The target was a cold shock CspA family protein from Sphingomonas: MERHGMFETGKVKWYNECKGVGFITPDAGGEDVPFRLPAMHAAGIKTVAEGQRLAFEARIGNRGLEAVAIKLA

The starting binder was an antibody Fv: VH: QVQLQESGPGLVKPSETLSLTCAVSGYSISGWYDDGWIRQPPGKGLEWIGSILLGEITNYNPSLKSRVTISVDTSKNQFSLKLSSVTAADTAVYYCAGGRGGSDYFDNWGQGTLVTVSS VL: QSVLTQPPSVSAAPGQKVTISCSGSSSNIGRSEVSWYQQLPGTAPKLLIYDNNKRPSGIPDRFSGSKSGTSATLGITGLQTGDEADYYCGTRESDFLWVFGGGTKLEIK

The two are predicted to dock like this:
Amino acid sequence: MERHGMFETGKVKWYNECKGVGFITPDAGGEDVPFRLPAMHAAGIKTVAEGQRLAFEARIGNRGLEAVAIKLA
Amino acid sequence: QVQLQESGPGLVKPSETLSLTCAVSGYSISGWYDDGWIRQPPGKGLEWIGSILLGEITNYNPSLKSRVTISVDTSKNQFSLKLSSVTAADTAVYYCAGGRGGSDYFDNWGQGTLVTVSS
Amino acid sequence: QSVLTQPPSVSAAPGQKVTISCSGSSSNIGRSEVSWYQQLPGTAPKLLIYDNNKRPSGIPDRFSGSKSGTSATLGITGLQTGDEADYYCGTRESDFLWVFGGGTKLEIK
């Protein structure tokens, strides 16, 4: 299970609903990880608040590291 | 080897539009970088004007918002400032600066360019 | 009125230490990480401290930062004449807005 744990945990640093972008501060440290509205919609998440805990899967894309999947932790 | 460099006219007439460009090397402005403009009137402090994230998401100082446009040219890796309807109060050194997206700091600054609004 | 309040100036002798305060609110320093910038005369600002207390490569450890509640402090020990500069704190006011303190002139007498 740990070997398949592509999900990390973290807290919402901020989320701007109008802009459809937010950042997660990973519990494990390192750079903040951005996420966008499509990942929230795919998870059925309507909104998030600063400090809210999320689980996320990060991947490196054309624009750099991004949370491509999120879920409530 | 991150480098930011401002360019544009050093003299602008009142009521016209101040226009500056920042050339960026060492990172992509369409990536997860927050690319910003900060100004400093002579003898005064720093004032954030605005920034652009991902080359798409703009944010402006509310006190300047009606007069500011920040845009990008991704093919040249440049971002630009337009400040309309300038007055003598807009005379300042203008800096471009970059920080990693989501961070609470600017780690790379241009050398600054003085723009004078003369009557 | 700068959103972040700094003393207009501080002074100290070479070899001494100084602290520079930055006072804000729950909407900025109370929720966001603080950075500090050094501006030597005639030059661009340079990042001195980030994430409240971390130093970029090349910044000597006689520069330190801390944050408590809605206030932040820059500490400089072993003052040198080359430290004479303006110092600014900065942080996010909300998700996307940036604010700077009014600046503190450090004079070395």

The site comprised a hydrophobic strand surface (Trp14, Val21, Phe23, Pro34, Leu65) together with basic residues (Lys13, Lys19, Arg36, Arg63) and acidic ones (Glu31, Asp32, Glu50). Binder residues are marked VH or VL, and unmarked residues belong to the target. Numbering is sequential along each chain. All structures and binding effects were computed, not measured.

## Variant 1

Variant VH Asp34 to His behaved as an improved binder in the prediction and became the parent. Neither side chain at this CDR-H1 position made steady target contact, suggesting an indirect effect. Nearby, VH Trp32 left Val21, Phe23 and Pro34, while VH Tyr33 took over the latter two and hydrogen-bonded to the Asp32 backbone.

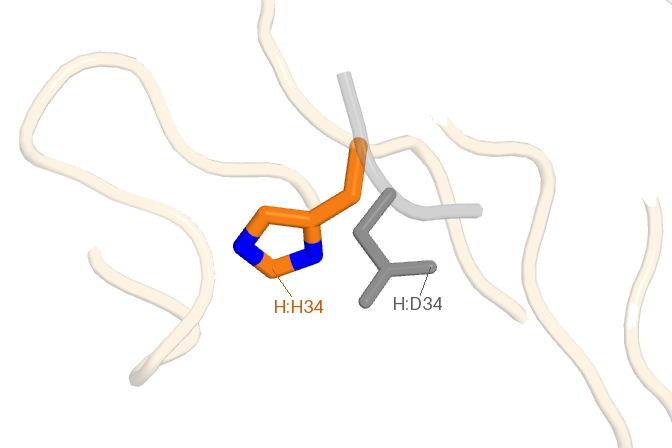
VH Asp34 to His, with the old side chain gray and the new orange; target residues, blue in other close-ups, are too distant to appear. Dashes in these pictures mark polar contacts in a single prediction; the discussion ignores those that don't recur across predictions.

## Variant 2

Upon substitution of VH Tyr33 to His, VH Arg100 to Ile and VL Arg92 to Tyr, the complex was predicted to form less readily. No reliable pose emerged. The substitutions may have disturbed the packing of VH Tyr33 against Phe23 and Pro34, or of VL Arg92 against Trp14.

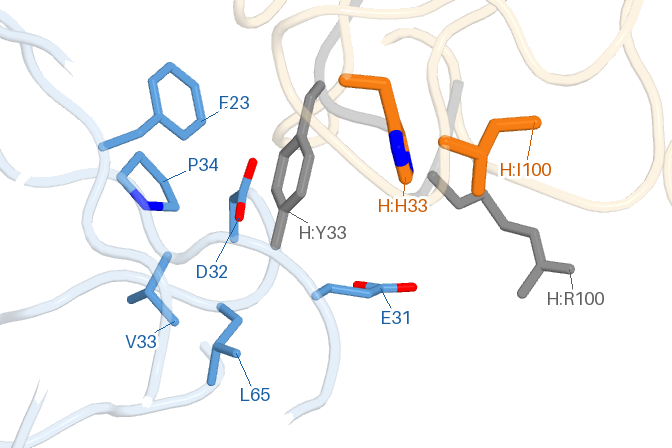
VH Tyr33 to His and VH Arg100 to Ile, near target Phe23, Glu31, Asp32 and Pro34.

## Variant 3

When VL Phe96 to Trp was introduced, predicted binding stayed about the same, and the parent was kept. The larger CDR-L3 ring retained Trp14 and Asn16 but lost Lys19 and Val21. The pose shifted, and VH Trp32 replaced VH Tyr33 against Phe23 and Pro34.

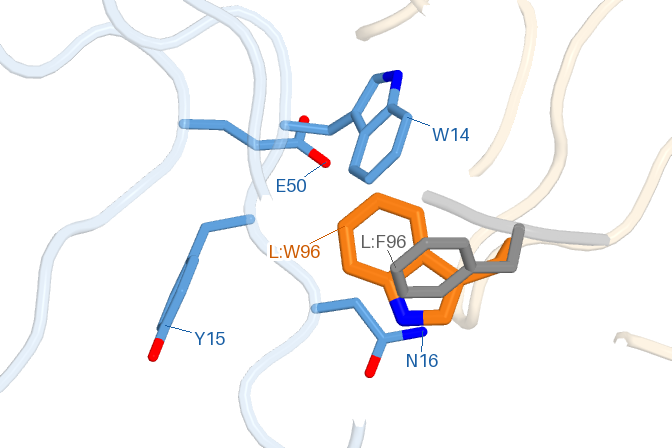
VL Phe96 to Trp near target Trp14 and Asn16, with the parent superposed on the new pose.

## Variant 4

The CDR3 substitutions VH Arg100 to Pro, VL Arg92 to Ala and VL Phe96 to Leu greatly weakened predicted binding. The variant could not be placed with confidence. Both original VL residues had lain against Trp14, so smaller side chains may have uncovered its ring, and proline may have distorted CDR-H3.

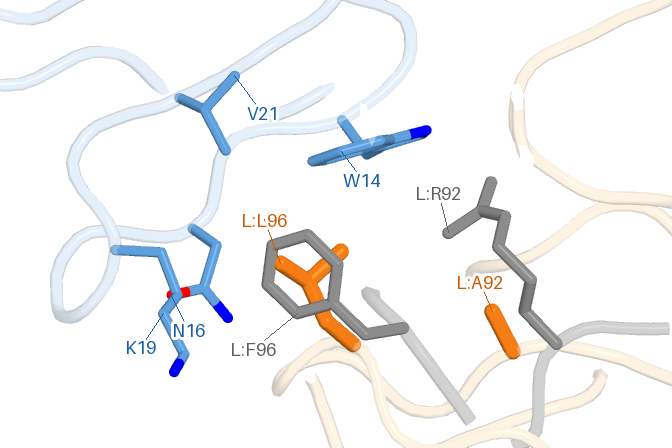
VL Phe96 to Leu and VL Arg92 to Ala, near target Trp14, Asn16, Lys19 and Val21.

## Variant 5

The variant combining VH Ser30 to Asn, VH Asn59 to Arg and VL Arg92 to Gly was modelled as a severely compromised binder. Its pose was uncertain. VH Asn59 had hydrogen-bonded to Lys19, which arginine might repel, and glycine removed a side chain that had rested on Trp14.

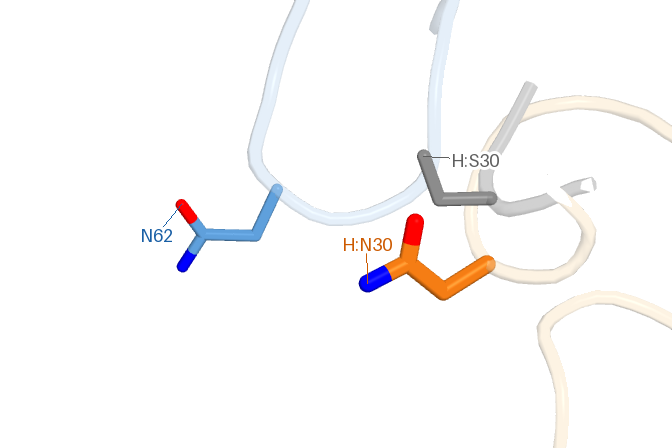
VH Ser30 to Asn near target Asn62, with the variant superposed on the parent's pose.

## Variant 6

Upon substitution of VH Asn59 to Asp and VH Arg100 to His, the modelled complex formed about as readily, and the parent was retained. VH Asp59 turned the Lys19 hydrogen bond into a salt bridge, and VH His100 hydrogen-bonded to Glu31, which arginine had only grazed. A shift in pose again exchanged VH Tyr33 for VH Trp32 at Phe23 and Pro34, possibly offsetting these gains.

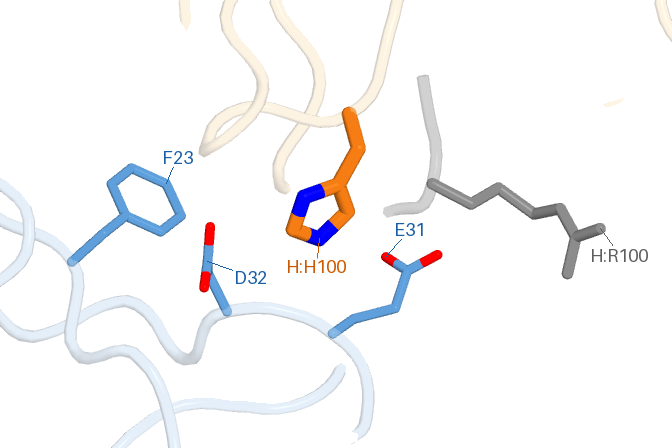
VH Arg100 to His near target Phe23, Glu31 and Asp32.

## Variant 7

When VH Trp32 to Ile, VH Glu56 to Asp and VH Ile57 to Val were introduced, predicted binding improved greatly, and this variant became the parent. VH Ile32 packed against Phe23, Pro34 and Leu65, whereas the tryptophan had lacked steady contact. In CDR-H2, VH Asp56 kept the salt bridges to Arg36 and Arg63, and VH Val57 stayed against Lys19 and Val21.

The pose shifted, with VH Tyr33 losing its contacts and the VH Gly102 backbone gaining hydrogen bonds to Lys13 and Trp14. Smaller side chains may have allowed a closer fit, although no substitution was isolated.

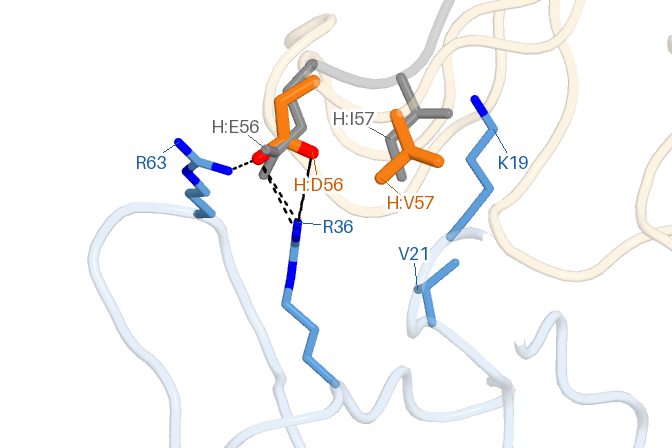
VH Ile57 to Val and VH Glu56 to Asp, near target Lys19, Val21, Arg36 and Arg63.

## Variant 8

The substitutions VH Ile32 to Trp, VH Val57 to Ile and VH Asn59 to Glu sharply weakened predicted binding. The tryptophan gave up the isoleucine's packing and merely brushed Arg63, while VH Gly102 lost its bond to Trp14. These losses apparently outweighed new salt bridges from VH Glu59 to Lys19 and VH Asp104 to Lys13.

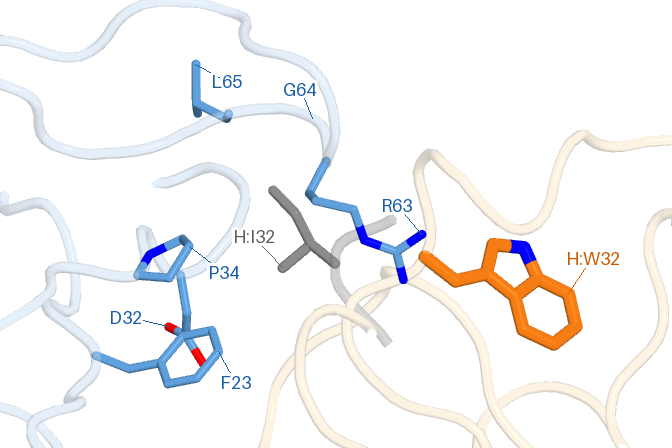
VH Ile32 to Trp near target Phe23, Pro34, Arg63 and Leu65.

## Variant 9

The variant carrying VL Glu93 to Asp and VL Asp95 to Ser behaved computationally as an improved binder and became the parent. Neither CDR-L3 position touched the target steadily before or after, and VH Leu53 lost contact with Trp14. The contacts did not explain the gain.

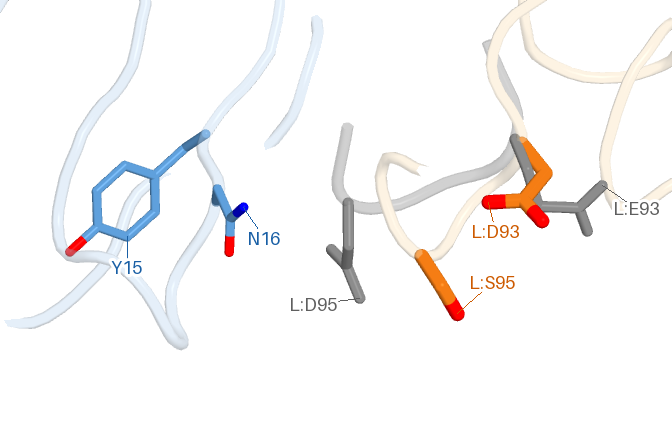
VL Asp95 to Ser and VL Glu93 to Asp, near target Tyr15 and Asn16.

## Variant 10

Upon substitution of VH Leu54 to Ile, VH Asp56 to Leu and VL Phe96 to Gly, the complex was predicted to form far less readily. No dependable pose was obtained. Leucine could not supply the salt bridges to Arg36 and Arg63, and glycine lacked the ring that had met Trp14, Tyr15 and Asn16. Either loss could have contributed, as could altered packing at Pro34.

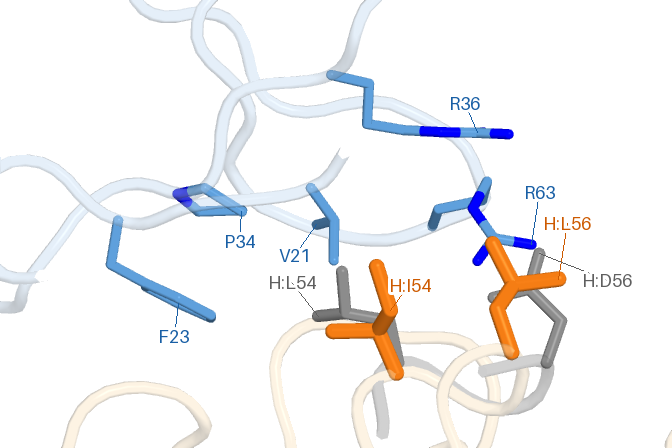
VH Leu54 to Ile and VH Asp56 to Leu, near target Pro34, Arg36 and Arg63.

## Variant 11

When VH Ile32 to Trp and VH Asp56 to Glu were introduced, predicted binding weakened greatly. Yet the tryptophan retained Phe23, Pro34 and Leu65, added Gly64 and Glu66, and hydrogen-bonded to the Leu65 backbone, while glutamate kept the salt bridges. The contacts did not account for the decline, though the bulkier pair may have fitted less comfortably.

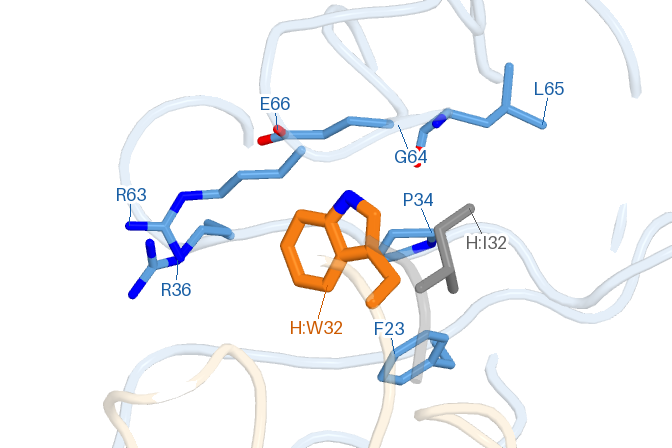
VH Ile32 to Trp near target Phe23, Pro34, Gly64, Leu65 and Glu66.

## Variant 12

The charge-removing substitutions VH Asp56 to Gln and VH Arg100 to Tyr greatly weakened computed binding. Glutamine reduced the salt bridges with Arg36 and Arg63 to hydrogen bonds. Tyrosine lost the Glu31 salt bridge, although it lay against Glu31 and Asp32 and bonded to the latter's backbone. Neutral contacts seemingly could not replace charge pairing at one or both positions.

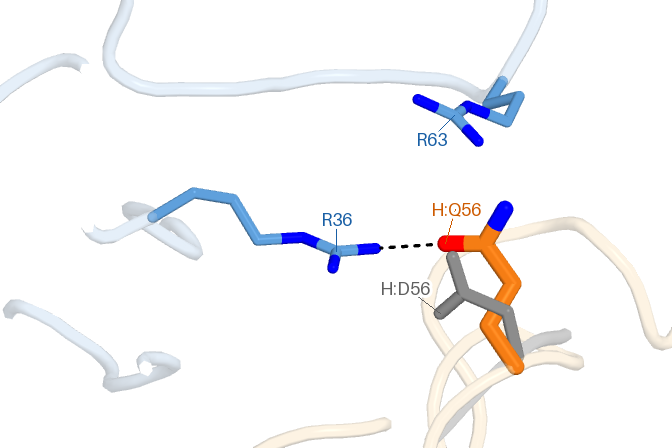
VH Asp56 to Gln near target Arg36 and Arg63.

## Variant 13

Variant VH Gly102 to Arg behaved as a compromised binder in the prediction. The CDR-H3 arginine kept the backbone bond to Trp14, reached Phe23 and formed a salt bridge with Asp32. However, it lost the backbone bond to Lys13 and placed a positive charge beside that lysine. These costs probably dominated, even though VL Glu33 now paired with Lys13.

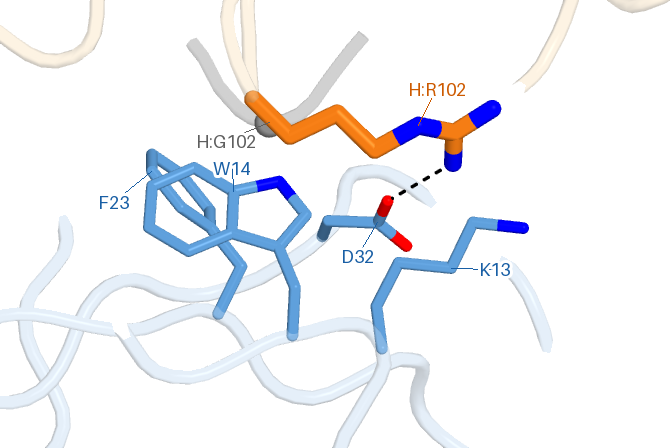
VH Gly102 to Arg near target Lys13, Trp14, Phe23 and Asp32.

## Variant 14

Upon substitution of VH Ser30 to Arg and VL Phe96 to Tyr, the modelled complex formed about as readily, and the parent was kept. Tyrosine preserved the ring's packing and added a hydrogen bond to the Tyr15 backbone. VH Arg30 pressed against the like-charged Arg63, which serine had scarcely reached, so the effects may have cancelled.

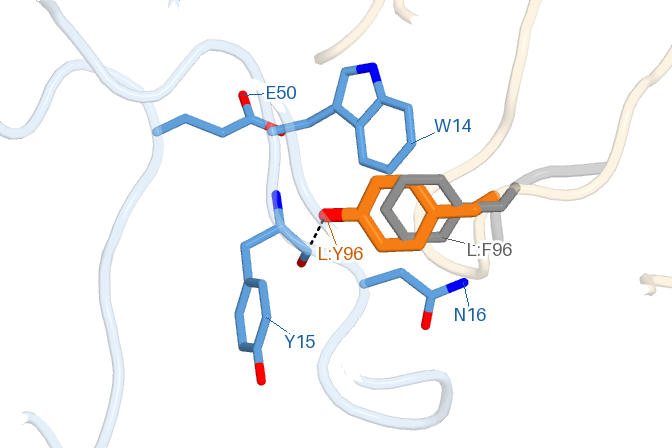
VL Phe96 to Tyr near target Trp14, Tyr15 and Asn16.

## Variant 15

When VH Gly55 to Ser, VH Val57 to Ile and VL Asp93 to Gly were introduced, predicted binding weakened. VH Ile57 met Lys19 and Val21 as valine had, and the other substituted positions still lacked steady contact. VH Ile32 gained Gly64 but VH Leu54 lost Pro34, perhaps reflecting an unfavorable adjustment of CDR-H2.

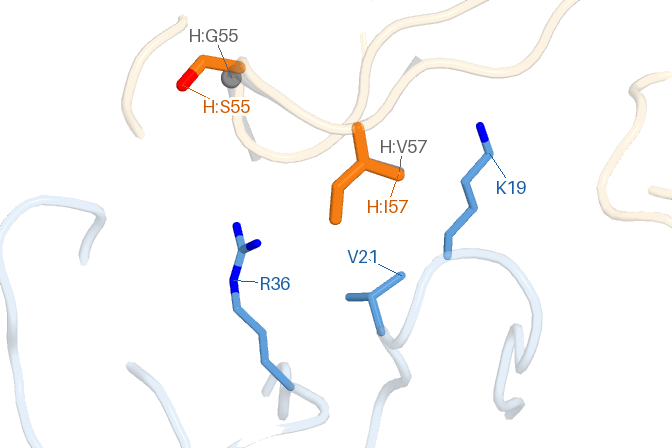
VH Val57 to Ile and VH Gly55 to Ser, near target Lys19, Val21 and Arg36.

## Variant 16

The paired substitutions VH Ile32 to Trp and VL Arg92 to Glu severely weakened predicted binding. Without a trustworthy pose, the cause remained uncertain. Added bulk at Phe23, Pro34 and Leu65 was plausible, as was replacing a cation with an anion beside the electron-rich Trp14 ring.

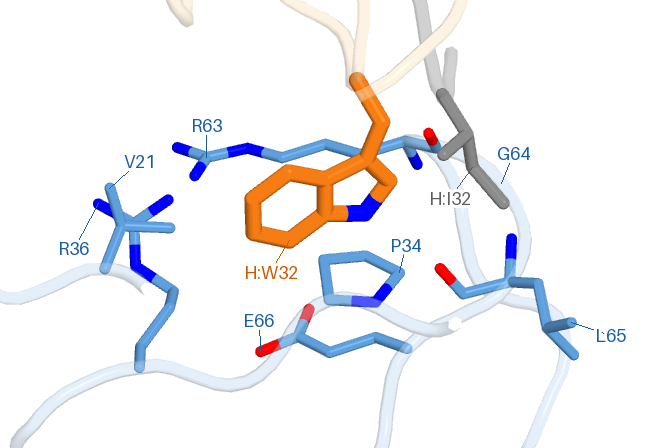
VH Ile32 to Trp near target Pro34, Arg63 and Leu65.

## Final design and target preferences

Variant 9 was the best design, with predicted binding far better than at the start. It carried VH Trp32 to Ile, VH Asp34 to His, VH Glu56 to Asp, VH Ile57 to Val, VL Glu93 to Asp and VL Asp95 to Ser. Its interface was modelled with moderate confidence.

Final sequence: VH: QVQLQESGPGLVKPSETLSLTCAVSGYSISGIYHDGWIRQPPGKGLEWIGSILLGDVTNYNPSLKSRVTISVDTSKNQFSLKLSSVTAADTAVYYCAGGRGGSDYFDNWGQGTLVTVSS VL: QSVLTQPPSVSAAPGQKVTISCSGSSSNIGRSEVSWYQQLPGTAPKLLIYDNNKRPSGIPDRFSGSKSGTSATLGITGLQTGDEADYYCGTRDSSFLWVFGGGTKLEIK

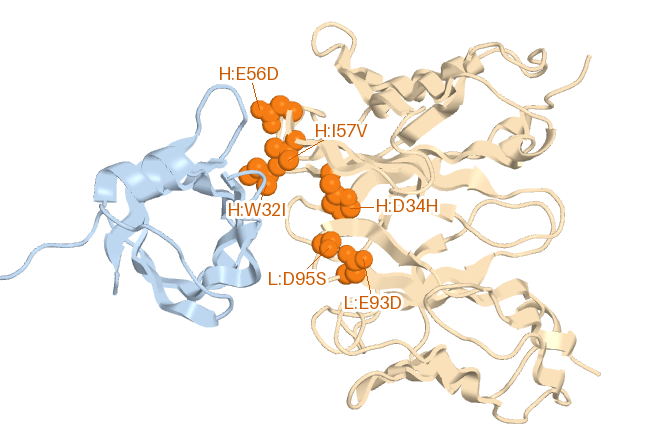
The final complex, with the target pale blue, the binder pale orange and side chains differing from the start as orange spheres.

The predictions favored compact aliphatic side chains on the hydrophobic surface: VH Ile32 against Phe23, Pro34 and Leu65, and VH Val57 against Lys19 and Val21, supported by VH Leu53 and VH Leu54. They also favored a short acid at VH 56 for Arg36 and Arg63, and glycine at VH 102 for backbone bonds to Lys13 and Trp14. Trp14 was covered by VL Arg92 and an aromatic ring at VL 96, where Phe, Tyr and Trp appeared acceptable. VH Arg100 paired with Glu31. VH His34 and the combination of VL Asp93 and VL Ser95 helped without steady contact.

The predictions disfavored arginine at VH 102, as well as variants that restored VH Trp32, neutralized VH 56, replaced VL Arg92 or removed the ring at VL 96. Apart from VH Arg102, these were tested only in combinations, so their individual costs remained inferences.